The target is a secretion system C-terminal sorting domain-containing protein from a Bacteroidales bacterium, possibly just one domain of it.

Target sequence: MQSNSVMVLVLNNTLYVNLGKIIKRGNLIIHDASGKTIFKEQIEETNYEVIKLDQPQGKYWITIDSENDLTKKTFHLK

The starting design, a 77-residue minibinder: SLEELVELFLEALREFARQNPGPVTVRVRTVNSRGEVVESFSIRIDSEEQFEELRRHILRRFREELEEEEEEEEEEQ

Folding the sequences together gives this model.
Amino acid sequence: MQSNSVMVLVLNNTLYVNLGKIIKRGNLIIHDASGKTIFKEQIEETNYEVIKLDQPQGKYWITIDSENDLTKKTFHLK
Amino acid sequence: SLEELVELFLEALREFARQNPGPVTVRVRTVNSRGEVVESFSIRIDSEEQFEELRRHILRRFREELEEEEEEEEEEQ
Repeated sequence: MQSNSVMVLVLNNTLYVNLGKIIKRGNLIIHDASGKTIFKEQIEETNYEVIKLDQPQGKYWITIDSENDLTKKTFHLK
Repeated sequence: SLEELVELFLEALREFARQNPGPVTVRVRTVNSRGEVVESFSIRIDSEEQFEELRRHILRRFREELEEEEEEEEEEQ
């Protein structure tokens, strides 16, 4: 059985994202606290993403929008 | 604890890789302050040694982050 949810770990301004399954096609979107999109990419045939963010300290959230699933997680940058 | 979260994170990735044929691919992106990708590459992980190396790398970076915070506090004082 596949992992049941997206997991996000943040260390030193780097996001380690475990998608829980291979996503054939989808979008990875990061918003800041005001709702502004600061990063968006298409994800294809991947199950693990590492993203280094050069962004100020604060609260953010990441959205994983795949075929039949939408997951949102919040995280903080220090 | 953060170490426990890292262990759960890596365990979930190992379970996923065990259930899916083919190597685990890690995509690495570096994003600048304007939201632009300035570096992009992929890393293939297909052995227990590579998973363990990733685990040690993440834990080392976590410890380095704590040390940086301590150094900054000392310099400000």

The site consists of several target strands and their adjoining loops, with residues between M7 and I22 and between I38 and Q55. All structures and binding outcomes here are computed predictions, not measurements. Each trial mutates the baseline, the best design so far, and the starting design has no reliably modelled pose.

Trial 1 makes T25L in the binder's first strand, where the threonine's contacts are unknown. In the T25L variant, predicted recognition of the target is improved, and it becomes the baseline. The backbone of L25 hydrogen-bonds to target T46 and N47 and pairs with the backbone of Y48. Leucine may help seat the strand, although backbone bonds alone do not explain a side-chain preference.

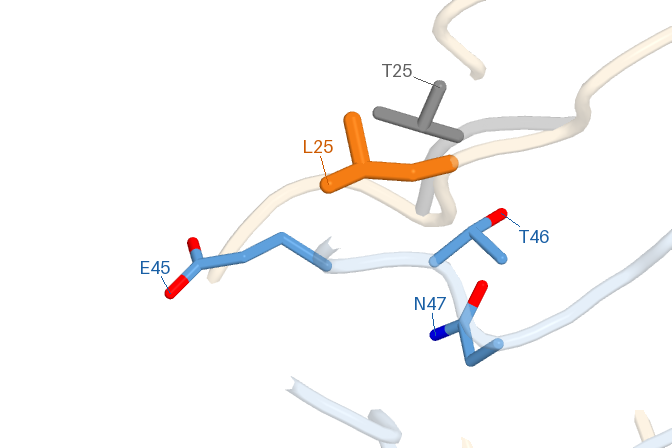
T25L beside target E45, T46 and N47, with the old side chain gray, the new one orange and target residues blue. Dashes in these pictures mark polar contacts in a single prediction; the text goes by what most predictions agree on, which may be fewer bonds.

Trial 2 makes R27Y. This strand arginine forms salt bridges with target E41 and E49 and hydrogen-bonds to the backbone of Q42. Following R27Y, the target is expected to be bound worse than by the baseline. No dependable pose emerges, plausibly because tyrosine cannot complement the two acidic residues.

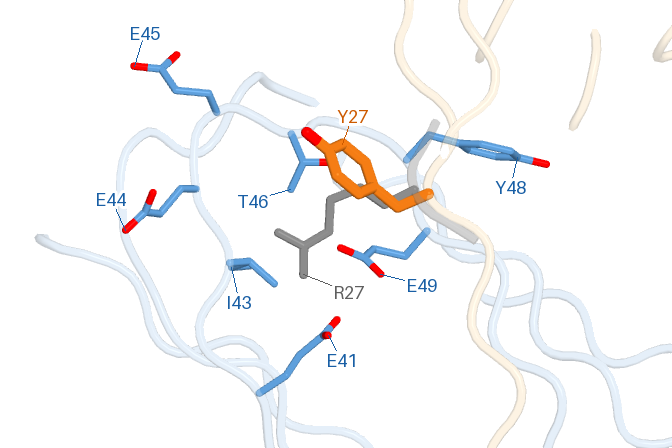
R27Y among target residues including E41, T46 and E49.

Trial 3 makes R27Y+V31Y, replacing the same arginine and a strand valine that rests on target F39 and L53. Against the target, the pair makes for a far worse predicted binder, with no settled pose. A bulky ring at position 31 may compound the loss of charge, but V31Y is not tested alone.

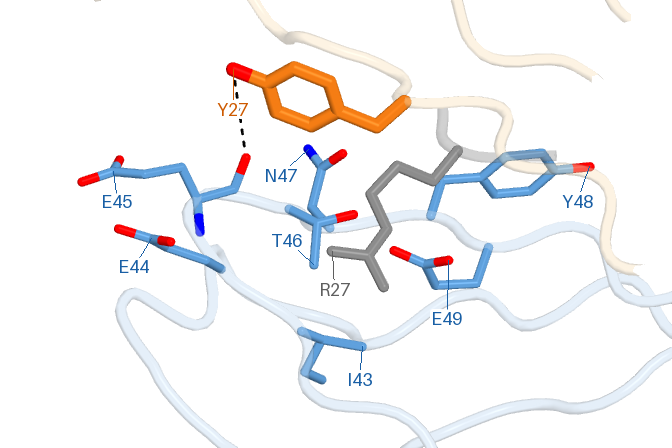
R27Y alongside the target stretch from I43 to E49.

Trial 4 makes L5F+F9W+N32M+S33R. In the binder's first helix, L5 grazes target L9, while F9 lies against target M7, L9, Y16, N18 and Y48. Binder N32 and S33 sit by target D54 and Q55. In this variant, predicted recognition is poorer than in the baseline. Its placement is uncertain; two enlarged helix residues might crowd the interface, but no single mutation can be blamed.

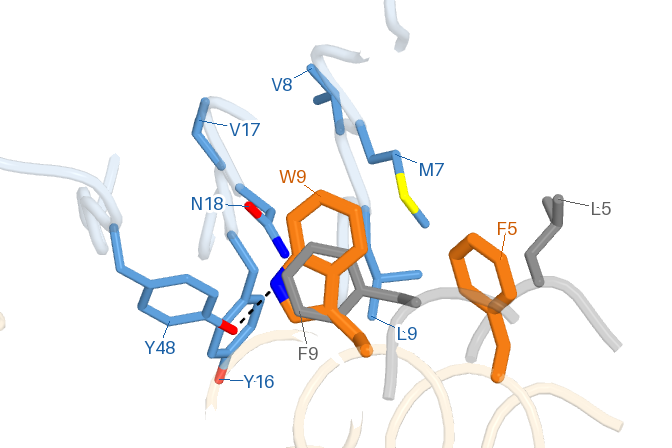
F9W and L5F near target M7, L9, Y16, N18 and Y48.

Trial 5 makes F16W in the first helix, where phenylalanine touches target G20 and N47. Following F16W, the target is predicted to be bound better, and the mutation is kept. Tryptophan lies against target N18 and Y48. Binder L5, F9 and P23 gain contacts with target L11, V50 and I22 respectively, while some packing elsewhere is lost. The broader ring probably helps settle the helix across the target's strands.

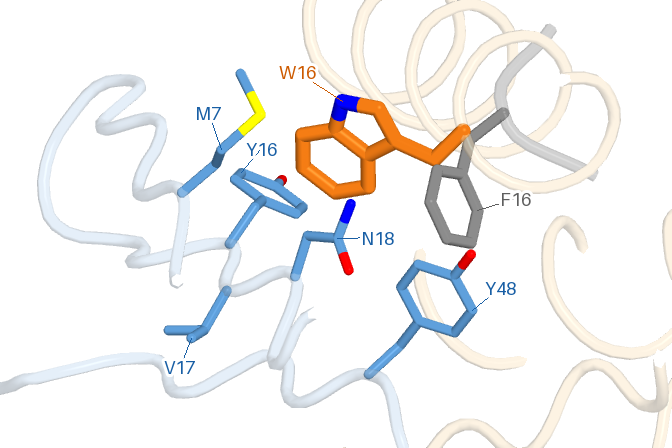
F16W near target M7, N18 and Y48, with the old binder laid onto the new pose.

Trial 6 makes L5F+R29Y+N32D+F62M. Binder L5 touches target L11 and N12, R29 forms a salt bridge with target E41, and N32 brushes target D54 and Q55. F62, in the binder's second helix, rests on target T14 and K52. The set makes for a worse binder in the prediction. The pose shifts, with F5 moving to target M7, V8 and L9, and M62 to target L11. Y29 keeps the backbone pairing and meets target F39, E41 and I51, but loses the salt bridge, one possible cost among several.

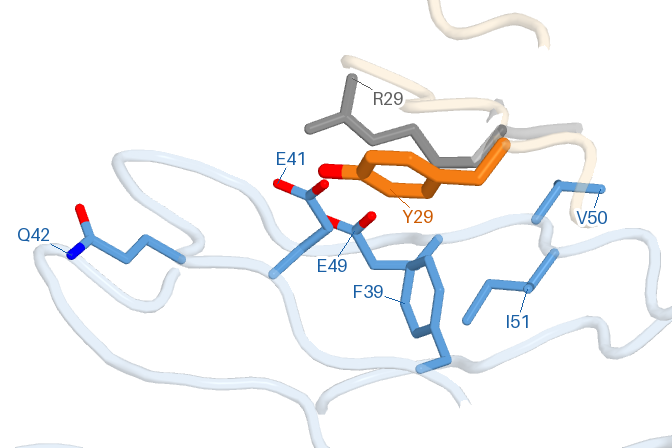
R29Y beside target F39, E41 and I51.

Trial 7 makes L5E+N20D+E39S+E65A. Binder L5 sits against target L11 and N12, and loop residue N20 skims target N18, G20 and Y48. E39, in the binder's second strand, has no lasting contact, while E65 in its second helix forms a salt bridge with target K52. In this variant, predicted recognition is greatly improved, and all four mutations enter the baseline. E5 still touches target L11 and now hydrogen-bonds to target N12, T14 and Y16. Target K52 lies against binder A65 and L66 and takes binder E69 as its salt-bridge partner. These new polar links are a likely source of the gain, though the mutations' shares cannot be separated.

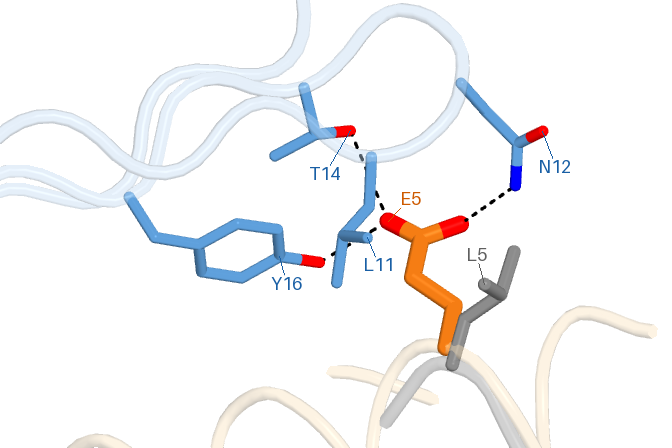
L5E among target L11, N12, T14 and Y16.

Trial 8 makes V24I, at a first-strand valine resting on target Y48. Following V24I, the target is expected to be bound far worse than by the baseline. Isoleucine still touches Y48, but binder E5, L8 and L66 lose their links to target T14, L11 and K52 respectively. The extra carbon may disturb a close fit, with effects across the interface.

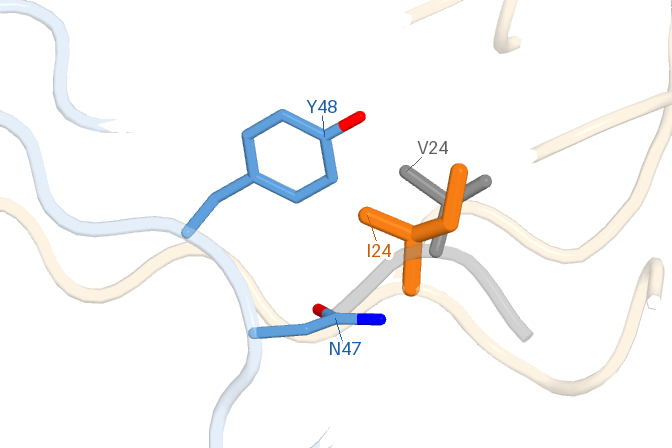
V24I next to target N47 and Y48.

Trial 9 makes W16F, replacing the tryptophan that now covers target M7, N18 and Y48. Against the target, this reversion makes for a far worse predicted binder. It cannot be placed reliably, suggesting, as trial 5 does, that the smaller ring is insufficient for this patch.

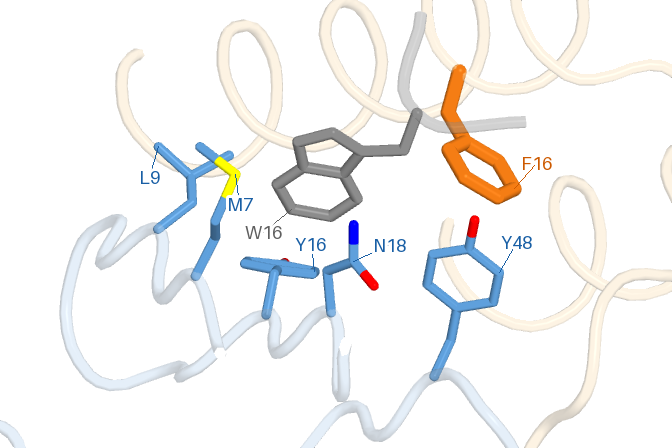
W16F near target M7, N18 and Y48, with the variant laid onto the earlier design's pose.

Trial 10 makes E69L in the second helix. The glutamate pairs with target K52 but also lies close to the like-charged target D54. In the E69L variant, predicted recognition is far poorer than in the baseline. Leucine finds no stable contact, and distant binder E5 loses its hydrogen bonds to target T14 and Y16. The salt bridge apparently outweighs any repulsion from D54.

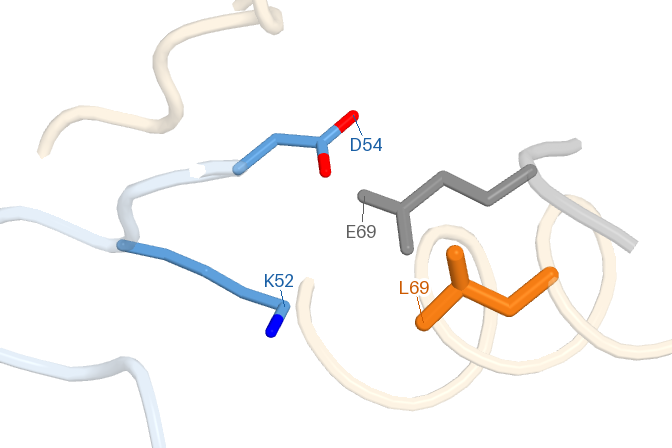
E69L with target K52 and D54.

Trial 11 makes W16F+L25T+S33A+V37I. Binder W16 covers target M7, N18 and Y48, and L25 nestles against target I22, E45 and T46. The binder's loop residues S33 and V37 touch target D54 and F39 respectively. Following these mutations, predicted binding is far worse. The pose shifts, F16 moves to target G20, K21 and N47, and T25 makes only glancing contact. Both loop positions stay in touch with the target, so the two reversions are the likelier causes.

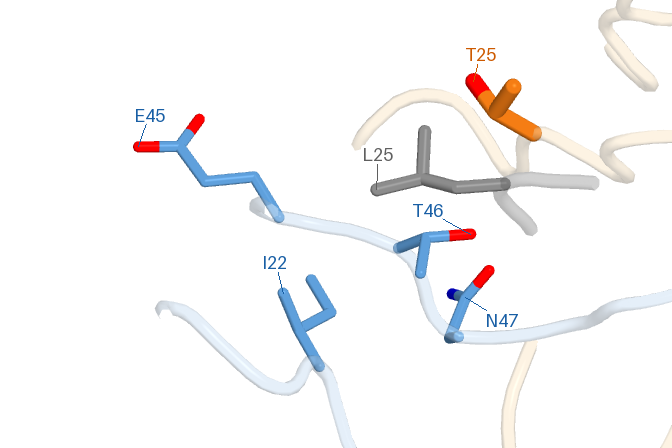
L25T beside target I22, E45, T46 and N47.

Trial 12 makes L25T+V28E, changing that leucine and a strand valine lying on target V50. The pair makes for a far worse binder in the model. The pose shifts, and T25 lacks the leucine's packing and backbone bonds. E28 remains against V50, where a charge on a nonpolar surface may add a penalty.

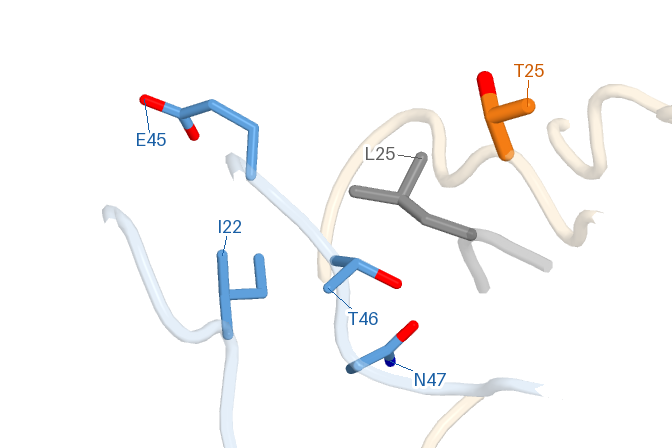
L25T facing target I22 and the E45 to N47 loop.

Trial 13 makes L25H+V37K, at the leucine against target I22, E45 and T46 and the valine against target F39. In this variant, predicted recognition is far poorer than in the baseline, and no trustworthy pose results. Both mutations put polar groups in place of hydrocarbon, so either could weaken the packing.

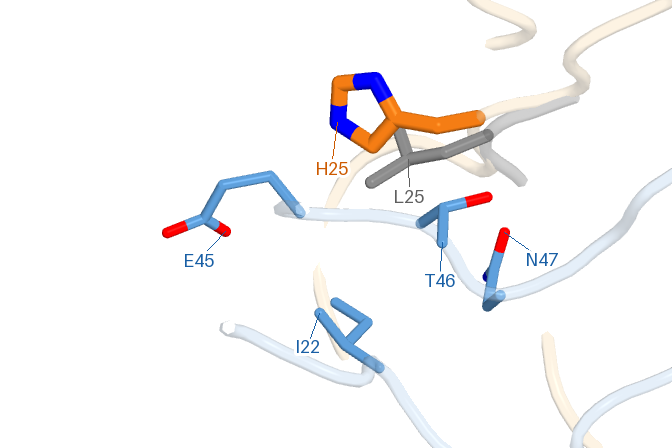
L25H near target I22, E45, T46 and N47.

Trial 14 makes L25Y+R27I+S33K+F62Q. Besides the same leucine, it replaces binder R27, which touches target E49; S33, which touches target D54; and F62, which rests on target T14 and K52. Following these mutations, the target is expected to be bound far worse. With no reliable pose, the cause is unresolved, though every tested replacement of L25 or R27 accompanies a decline.

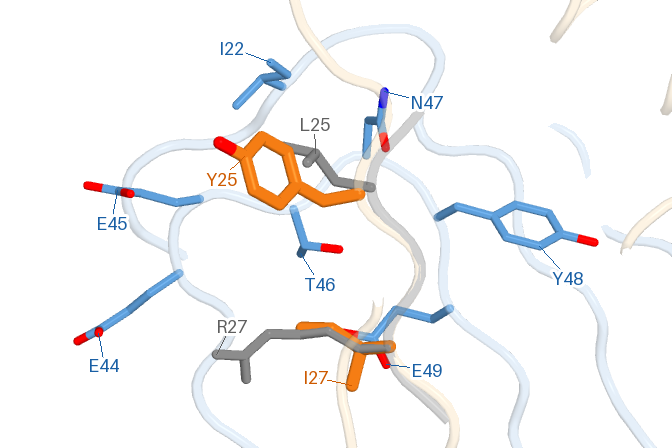
R27I and L25Y alongside target I22 and E44 to E49.

Trial 15 makes S33R+V37I. The serine touches target D54 and bonds through its backbone to target Q55, while the valine rests on target F39. Against the target, the pair makes for a better predicted binder and is carried forward. The contact partners are unchanged, so they do not explain the gain. Arginine may complement acidic D54, or isoleucine may cover F39 more fully. Each appears earlier in a losing combination, which shows why a group's result need not apply to its members.

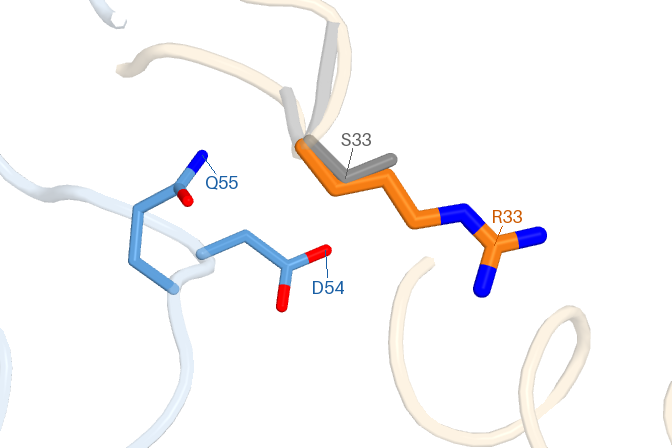
S33R beside target D54 and Q55.

Trial 16 repeats V24I on the updated baseline, where the valine still rests on target Y48. In the V24I variant, predicted recognition is again far poorer. Isoleucine keeps that contact, but binder E5 loses its hydrogen bonds to target T14 and Y16. The repeat supports the inference that added bulk here disturbs the seating of the first helix.

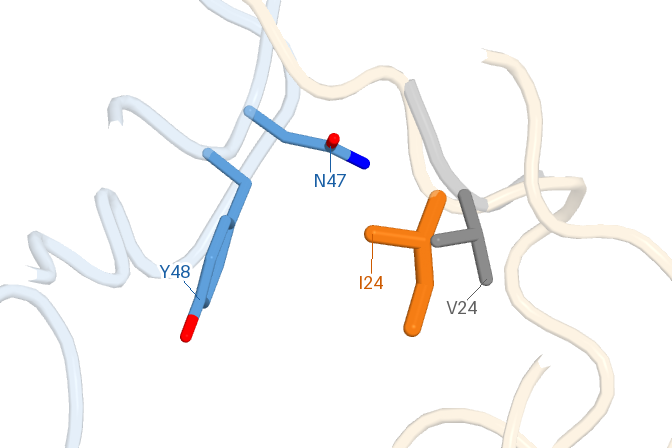
V24I with target N47 and Y48.

The best design overall is that of trial 15, predicted to bind far better than the start. It carries L5E+F16W+N20D+T25L+S33R+V37I+E39S+E65A.

Final sequence: SLEEEVELFLEALREWARQDPGPVLVRVRTVNRRGEIVSSFSIRIDSEEQFEELRRHILRRFREALEEEEEEEEEEQ

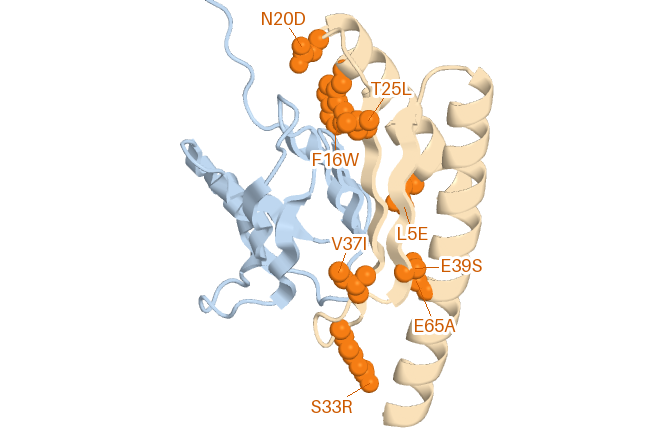
The final complex, with the target pale blue, the binder pale orange and side chains that differ from the start as orange spheres.

The predictions favor a binder strand that pairs its backbone with target N47 through K52. Along it, they favor a compact valine at 24 against target Y48, leucine at 25 against target I22, E45 and T46, and arginines at 27 and 29 facing the acidic patch of target E41 and E49. From the helices, they favor tryptophan at 16 over target M7, N18 and Y48, and glutamate at 69 paired with target K52. Supported only in combination are glutamate at 5, bonding to target N12, T14 and Y16, arginine at 33 near target D54, and isoleucine at 37 on target F39. The changes to avoid, by these predictions, are isoleucine at 24, a smaller ring at 16, loss of charge at 27 or 69, and threonine at 25. Less certainly, they also disfavor rings at 25 and charged side chains at the nonpolar positions 28 and 37.